Mutating a nanobody against a Piscirickettsia salmonis virulence protein

The target is a virulence protein from Piscirickettsia salmonis: MDIKRIDHIVLTVKDIDVTLDFYTGVLGMEAATITRKNSVRDMQVLKFGNQRMNLHEYGNERQPNAAQALPGSQDLCFVVDVSIDNVIARLEKLNIKIEFGPVIIPGAVGQMESVFIRDPRCEPWSAKHGVSRPR

The starting nanobody, numbered sequentially along its chain, is: DVQLVESGGGVVQPGGSLRLSCVASGYISGIAAMGWYRQAPGKEREKVAHIWTDGTIFYADSAKGRFTISRDESKNTVYLQMNSLRPEDTAAYYCRAVNFQASRSYWGQGTLVTVSS

Structure prediction before any mutation:
């Protein structure tokens, strides 16, 4: 058995609409809805490349889910195809605080230039994400 | 907190136009985007258009080519110019503002748009 890739992950979030606006407007992901045959609710998703993130609303999570599905429990690194200077400029224009960086860190394929931001959070939790460009 | 007040709704014939206004007041310094949602009777609320603080604009497919969102920063006001109105545009229209740092959306009370002959 050879695992090829992560197909998707699940994020538990406080507010789906705020989360959709963040990932689509700030990070350029595509929002979509997935209808499932045996489900009363459509699932909100964020698509990018050949992957996606599925959204669960905190307190109304679809089962089965993580044993402790808490908002802000993820730390993800997204790879982008623009310079980190362009990423910084966009984040500043959108009033998004850069928590850390730019810095050089090792990624899965090689060295990356990265900045770190937080997505919308349920207090006291927020997810910290890296936004990284390969060097 | 942030207060949003919509105006400009009304009754108009098919093919007509309306301009909605949304004035924001209060603690507005952290707002990253403002925009419009609508809700027809018996339907879910849906996004219509958003404008971001960097000037980036999103339109839903139902709004493209007919609606224009704009912002007057000096008045903290966002406008929705709605042209070529159709009966299916009949809904309550709500202004929304979002602050990512506070993880909050703020909503107006809505303004009714009715498109009928």

However plausible they look, all structures and binding effects here are predictions, not measurements.

Candidate 1. With N99D and A102R, the binder is predicted to bind the target as before. Both positions lie in CDR3, and neither holds a steady contact with the target before or after, so the new charges have no partner there. Nearby, binder Q101 gains a hydrogen bond to the backbone of target N95, without evident benefit. The starting design remains the parent sequence.

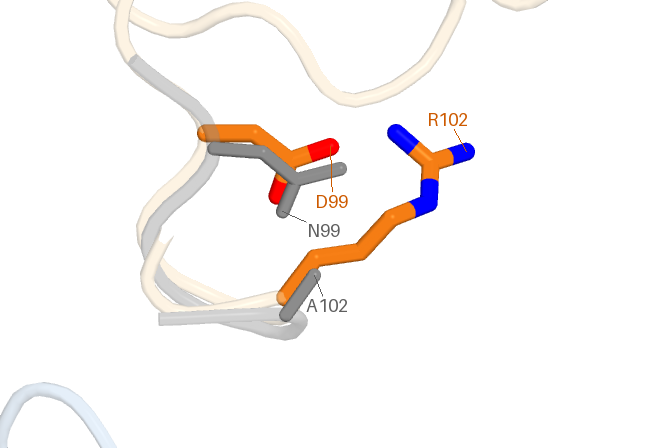
A102R and N99D, with old side chains in gray and new ones in orange; target residues are blue in these close-ups, but none is near enough to appear here. Throughout, dashed lines are the polar contacts of just the one model drawn; the text counts only contacts that most of the models share.

Candidate 2. The D54W/R96Q variant is predicted to bind worse. In the parent sequence, D54 in CDR2 forms a salt bridge with target R90 and rests against target K93 and L94. R96 in CDR3 pairs with target D21 and touches target D17. The variant cannot be placed on the target with confidence. Removing both charge pairs is a plausible cause, though their separate costs are unknown. Neither mutation is kept.

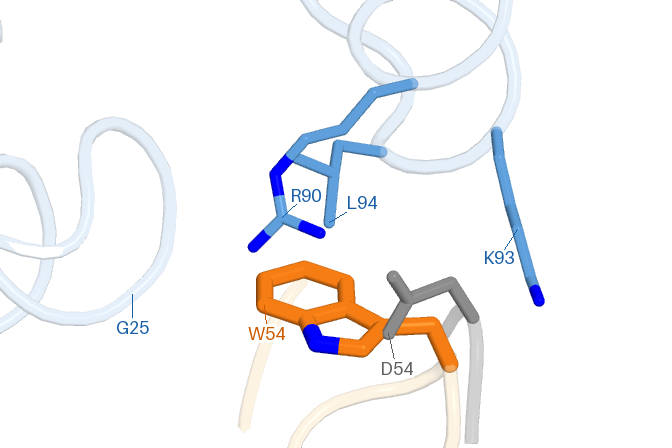
D54W beside target G25, R90, K93 and L94.

Candidate 3. F100E and S103E, both in CDR3, lower predicted affinity relative to the parent sequence. Binder F100 lies against target V18, D21, F22, V26 and I96, a mostly nonpolar patch, while binder S103 meets target P120. No reliable complex emerges for the variant. Burying a carboxylate among nonpolar groups is costly, and target D21 could repel it too, so this surface probably suits glutamate poorly. The parent sequence stands.

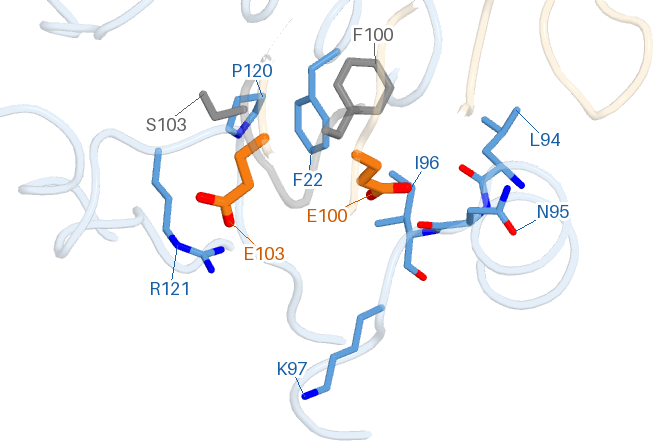
F100E and S103E laid onto the parent's pose, near target F22, L94, I96, P120 and R121.

Candidate 4. The complex bearing Q101N and S105E in CDR3 is likely much tighter than that of the parent sequence. Q101 has no steady contact, whereas the shorter N101 hydrogen-bonds to the backbone of target N95 and K97 and fits against target I96 and K97. S105 only grazes target D15 and V18. E105 sits more firmly on V18, although it brings a like charge close to D15. Binder F100 also reaches target P120. The new backbone bonds are an appealing explanation, but the gain belongs to the pair of mutations. This becomes the parent sequence.

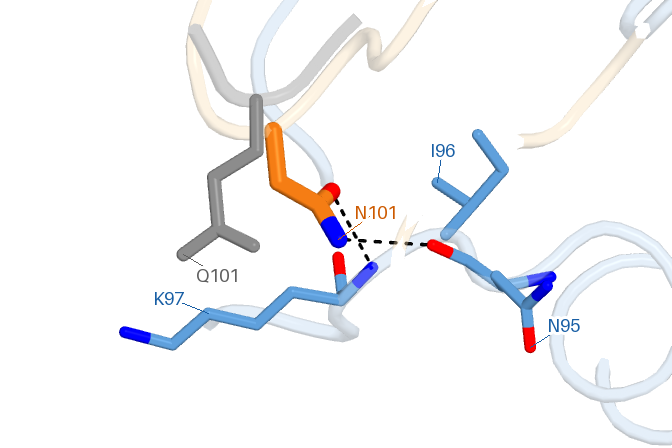
Q101N beside target N95, I96 and K97.

Candidate 5. The predicted effect of R96Q and F100P on binding is strongly unfavorable. Glutamine cannot reproduce the salt bridge from binder R96 to target D21. Proline offers much less surface than the F100 ring to the patch around target F22, and it restricts the loop's backbone. Either could explain why the binding geometry becomes uncertain. Both are discarded.

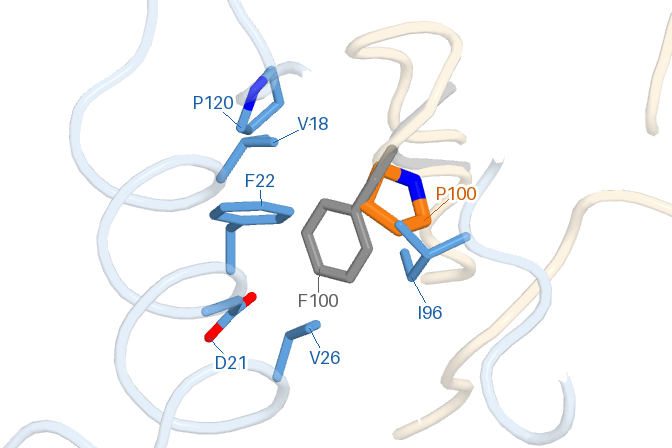
F100P laid onto the parent's pose, among target V18, D21, F22, V26, I96 and P120.

Candidate 6. Carrying T53F and N101Q, the binder is expected to bind about as readily as the parent sequence. T53 in CDR2 hydrogen-bonds to the backbone of target K93, while F53 merely brushes target K93 and L94. Q101 keeps the backbone bond to target K97 but gives up the one to N95, and binder F100 loses target V18. New contacts may compensate: binder S29 bonds through its backbone to target N95, A32 meets target L94, and W52 bonds to the backbone of target D21. Since glutamine returns at 101 with no net penalty, we should be wary of crediting candidate 4 to asparagine alone. The parent sequence is unchanged.

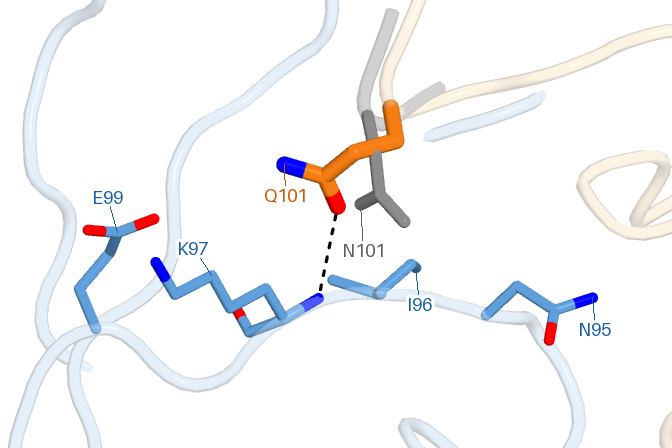
N101Q beside target N95, I96, K97 and E99.

Candidate 7. The R96V/F100I variant binds far worse in the prediction, with no dependable placement on the target. Valine cannot pair with target D21 as binder R96 does. Isoleucine keeps position 100 hydrophobic, but its branched shape may cover the nonpolar patch less well than a flat ring. Because the salt bridge goes too, this does not show that isoleucine alone would be harmful. Neither is carried forward.

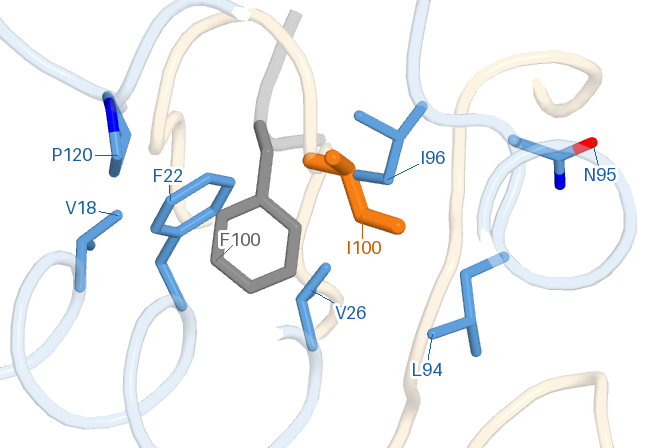
F100I laid onto the parent's pose, near target V18, F22, V26, I96 and P120.

Candidate 8. With F100N and N101I on the binder, computed affinity falls sharply. The mutations put a polar amide where the ring meets target F22, V26 and I96, and a hydrocarbon where the amide bonds to the backbone of target N95 and K97. Each position thus appears mismatched to its surroundings, and no convincing complex is found. The parent sequence stays.

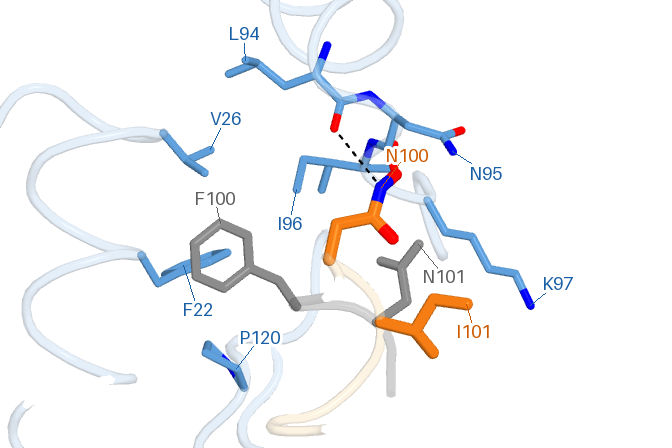
F100N and N101I near target F22, V26, N95, I96, K97 and P120.

Candidate 9. The complex bearing T53N and S103T is likely much looser, and its arrangement is unresolved. In the parent sequence, T53 bonds to the backbone of target K93, and S103 sits against target P120 while bonding to the backbone of R121. Position 53 has already accepted phenylalanine, which casts suspicion on 103, where threonine's extra methyl group may crowd a close fit. This is only an inference, as asparagine could cause trouble of its own. Both mutations are dropped.

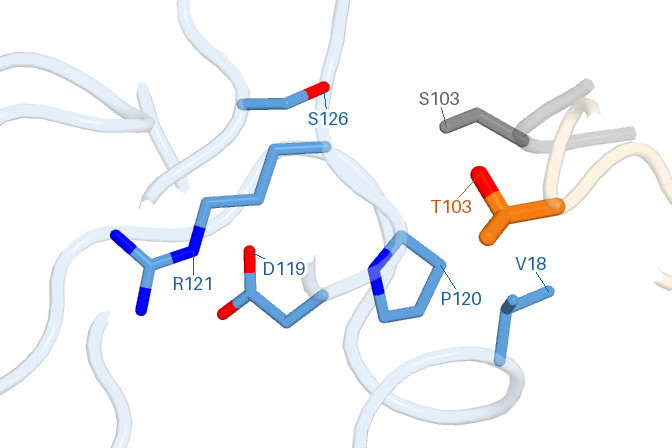
S103T laid onto the parent's pose, near target V18, D119, P120, R121 and S126.

Candidate 10. D54I and F100M have a large unfavorable effect on predicted binding. Isoleucine removes the charge that pairs binder D54 with target R90. Methionine is large and nonpolar, but it is flexible and may not fill the patch around target F22 as the rigid ring does. The model offers no trustworthy pose from which to divide the blame, and the parent sequence is retained.

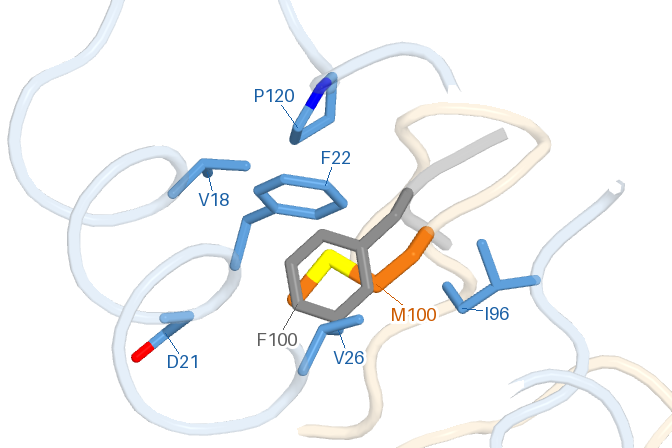
F100M among target V18, D21, F22, V26, I96 and P120.

Candidate 11. Given T53S and E105K, the binder is predicted to bind much as before. Serine retains a hydroxyl and the bond to the backbone of target K93. K105 still lies on target V18 and replaces the like-charge approach to D15 with a salt bridge. Target D17 also gains a hydrogen bond from binder Y37 and a salt bridge from binder R96. These additions bring no clear gain, perhaps because exposed charges are already well satisfied by water. The parent sequence keeps T53 and E105.

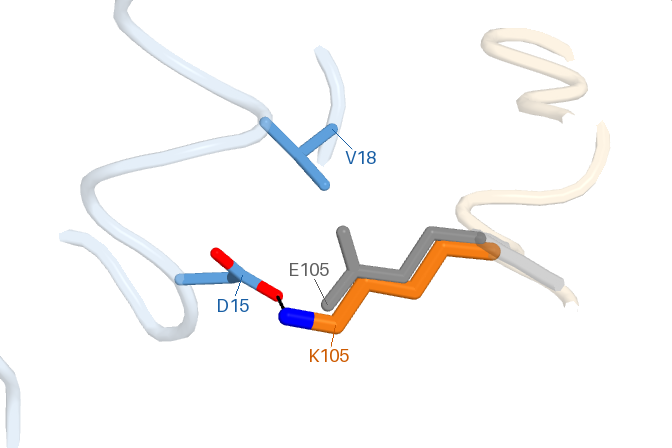
E105K beside target D15 and V18.

Candidate 12. The T56R/N99D variant is predicted to bind better. T56 in CDR2 has no steady contact, but the long R56 reaches the backbone of target G25 with a hydrogen bond, despite approaching the like-charged target R90. Position 99 still makes no lasting contact. Elsewhere, binder S29 gains a backbone bond to target N95 and S103 settles against target R121, while D54 loses its salt bridge to R90. That bridge therefore seems dispensable here. R56 is the more visible contributor, though it is not tested alone. Both mutations enter the parent sequence.

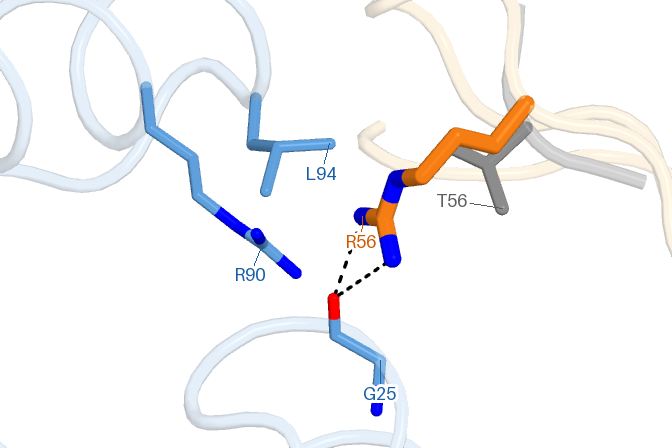
T56R beside target G25, R90 and L94.

Candidate 13. G30D and D54S greatly reduce predicted affinity relative to the new parent sequence. G30 in CDR1 only skims target N95, and D54 now simply rests on target K93 and L94. The variant has no well-defined bound position, which such modest contacts do not readily explain. Glycine may permit a loop shape that aspartate disfavors, or serine may support CDR2 less well. Neither is kept.

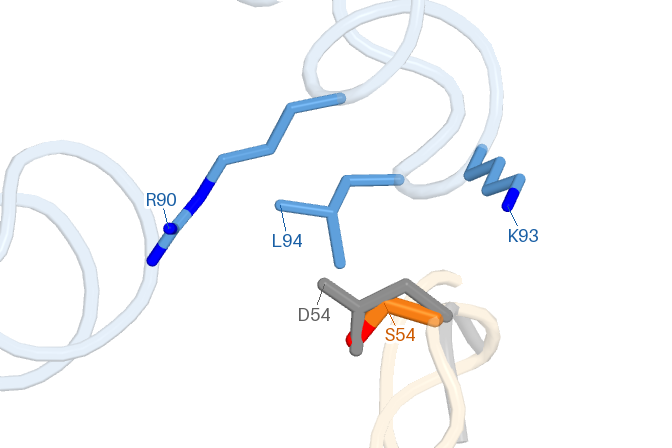
D54S laid onto the parent's pose, near target R90, K93 and L94.

Candidate 14. The complex bearing N101I and E105I is likely far looser than the parent's. I101 touches target N95, but its side chain cannot replace the hydrogen bonds from N101 to the backbone of target N95 and K97. I105 keeps contact with target V18 and removes the like charge near D15, while binder S103 loses its packing against target P120. The lost bonds at 101 seem the likelier cause, although 105 may also prefer a long, charged residue. The parent sequence stands.

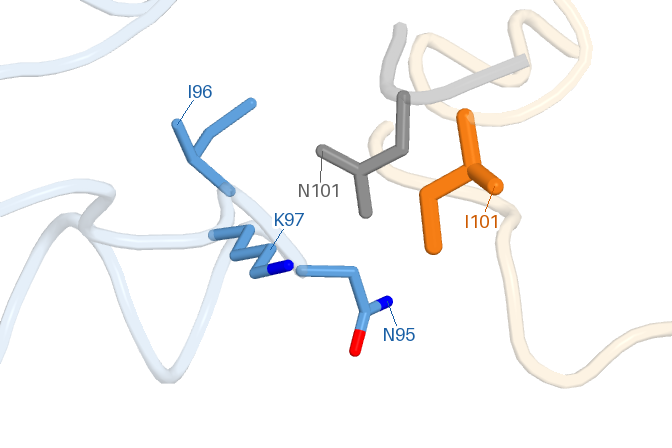
N101I beside target N95, I96 and K97.

Candidate 15. The predicted effect of A33V and A102R on binding is favorable. Neither position 33 in CDR1 nor 102 in CDR3 steadily touches the target, before or after, so contacts do not explain the gain. An effect on loop shape is possible. A102R also appears in candidate 1 with no net benefit, but its partner and background differ, so we cannot assign the credit to valine. This becomes the parent sequence.

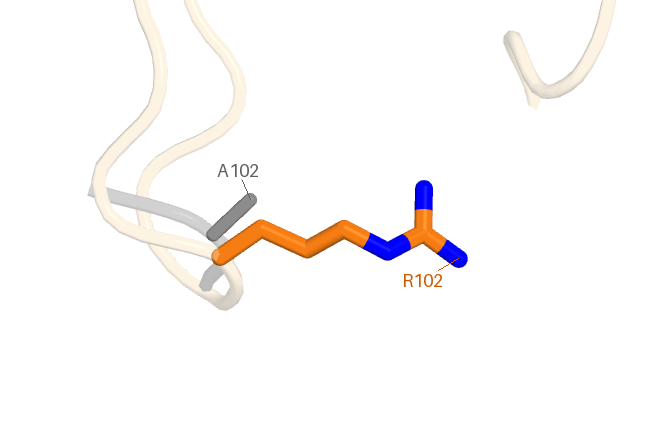
A102R, with no target residue close enough to be drawn.

Candidate 16. With F100G and S103Y, the binder is expected to bind far less readily. Glycine removes the whole side chain that spans the patch from target V18 to P120. Tyrosine puts a bulky ring where the small serine nestles against target P120 and R121. A cavity at one site and crowding at the other could explain the absence of a credible complex. Both are discarded.

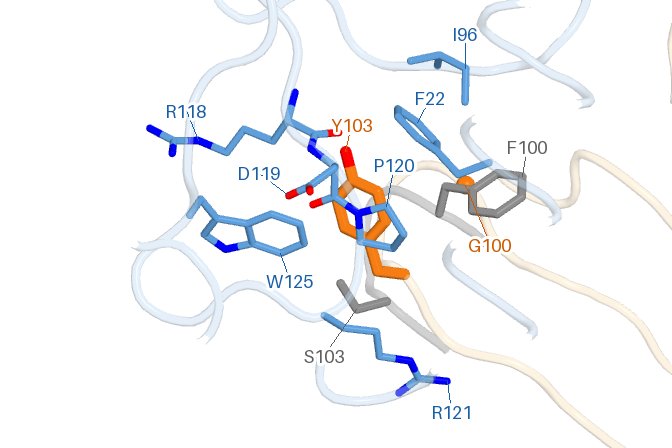
F100G and S103Y laid onto the parent's pose, near target F22, I96, P120, R121 and W125.

The best design overall is candidate 15, which carries A33V, T56R, N99D, Q101N, A102R and S105E. It is predicted to bind far better than the start, with moderate confidence in the modelled interface.

Its sequence is: DVQLVESGGGVVQPGGSLRLSCVASGYISGIAVMGWYRQAPGKEREKVAHIWTDGRIFYADSAKGRFTISRDESKNTVYLQMNSLRPEDTAAYYCRAVDFNRSREYWGQGTLVTVSS

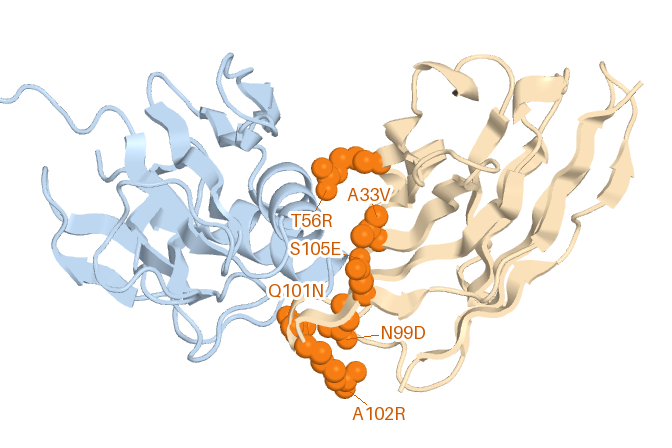
The final complex, with the target in pale blue, the binder in pale orange and side chains that differ from the start as orange spheres.

For this target, the predictions favor phenylalanine at binder position 100, covering target V18, F22, V26, I96 and P120. Every candidate that replaces it fares worse, although each also carries a second mutation. They favor an amide at 101 for the backbone of target N95 and K97, and a small serine at 103 against target P120 and R121. Target D21 is met by two positive binder residues, R96 and the framework's K47. In CDR2, W52 and D54 rest on target L94, and R56 reaches the backbone of target G25. K47 and W52 are never varied, so their importance is inferred from contacts alone.

There is more freedom at binder position 53, where threonine, serine and phenylalanine all appear in candidates that hold their ground, and at 105, where a long side chain of either charge lies on target V18. The predictions argue against giving up the ring at 100, the positive charge at 96 or the aspartate at 54, and against isoleucine at 101 or anything larger than serine at 103.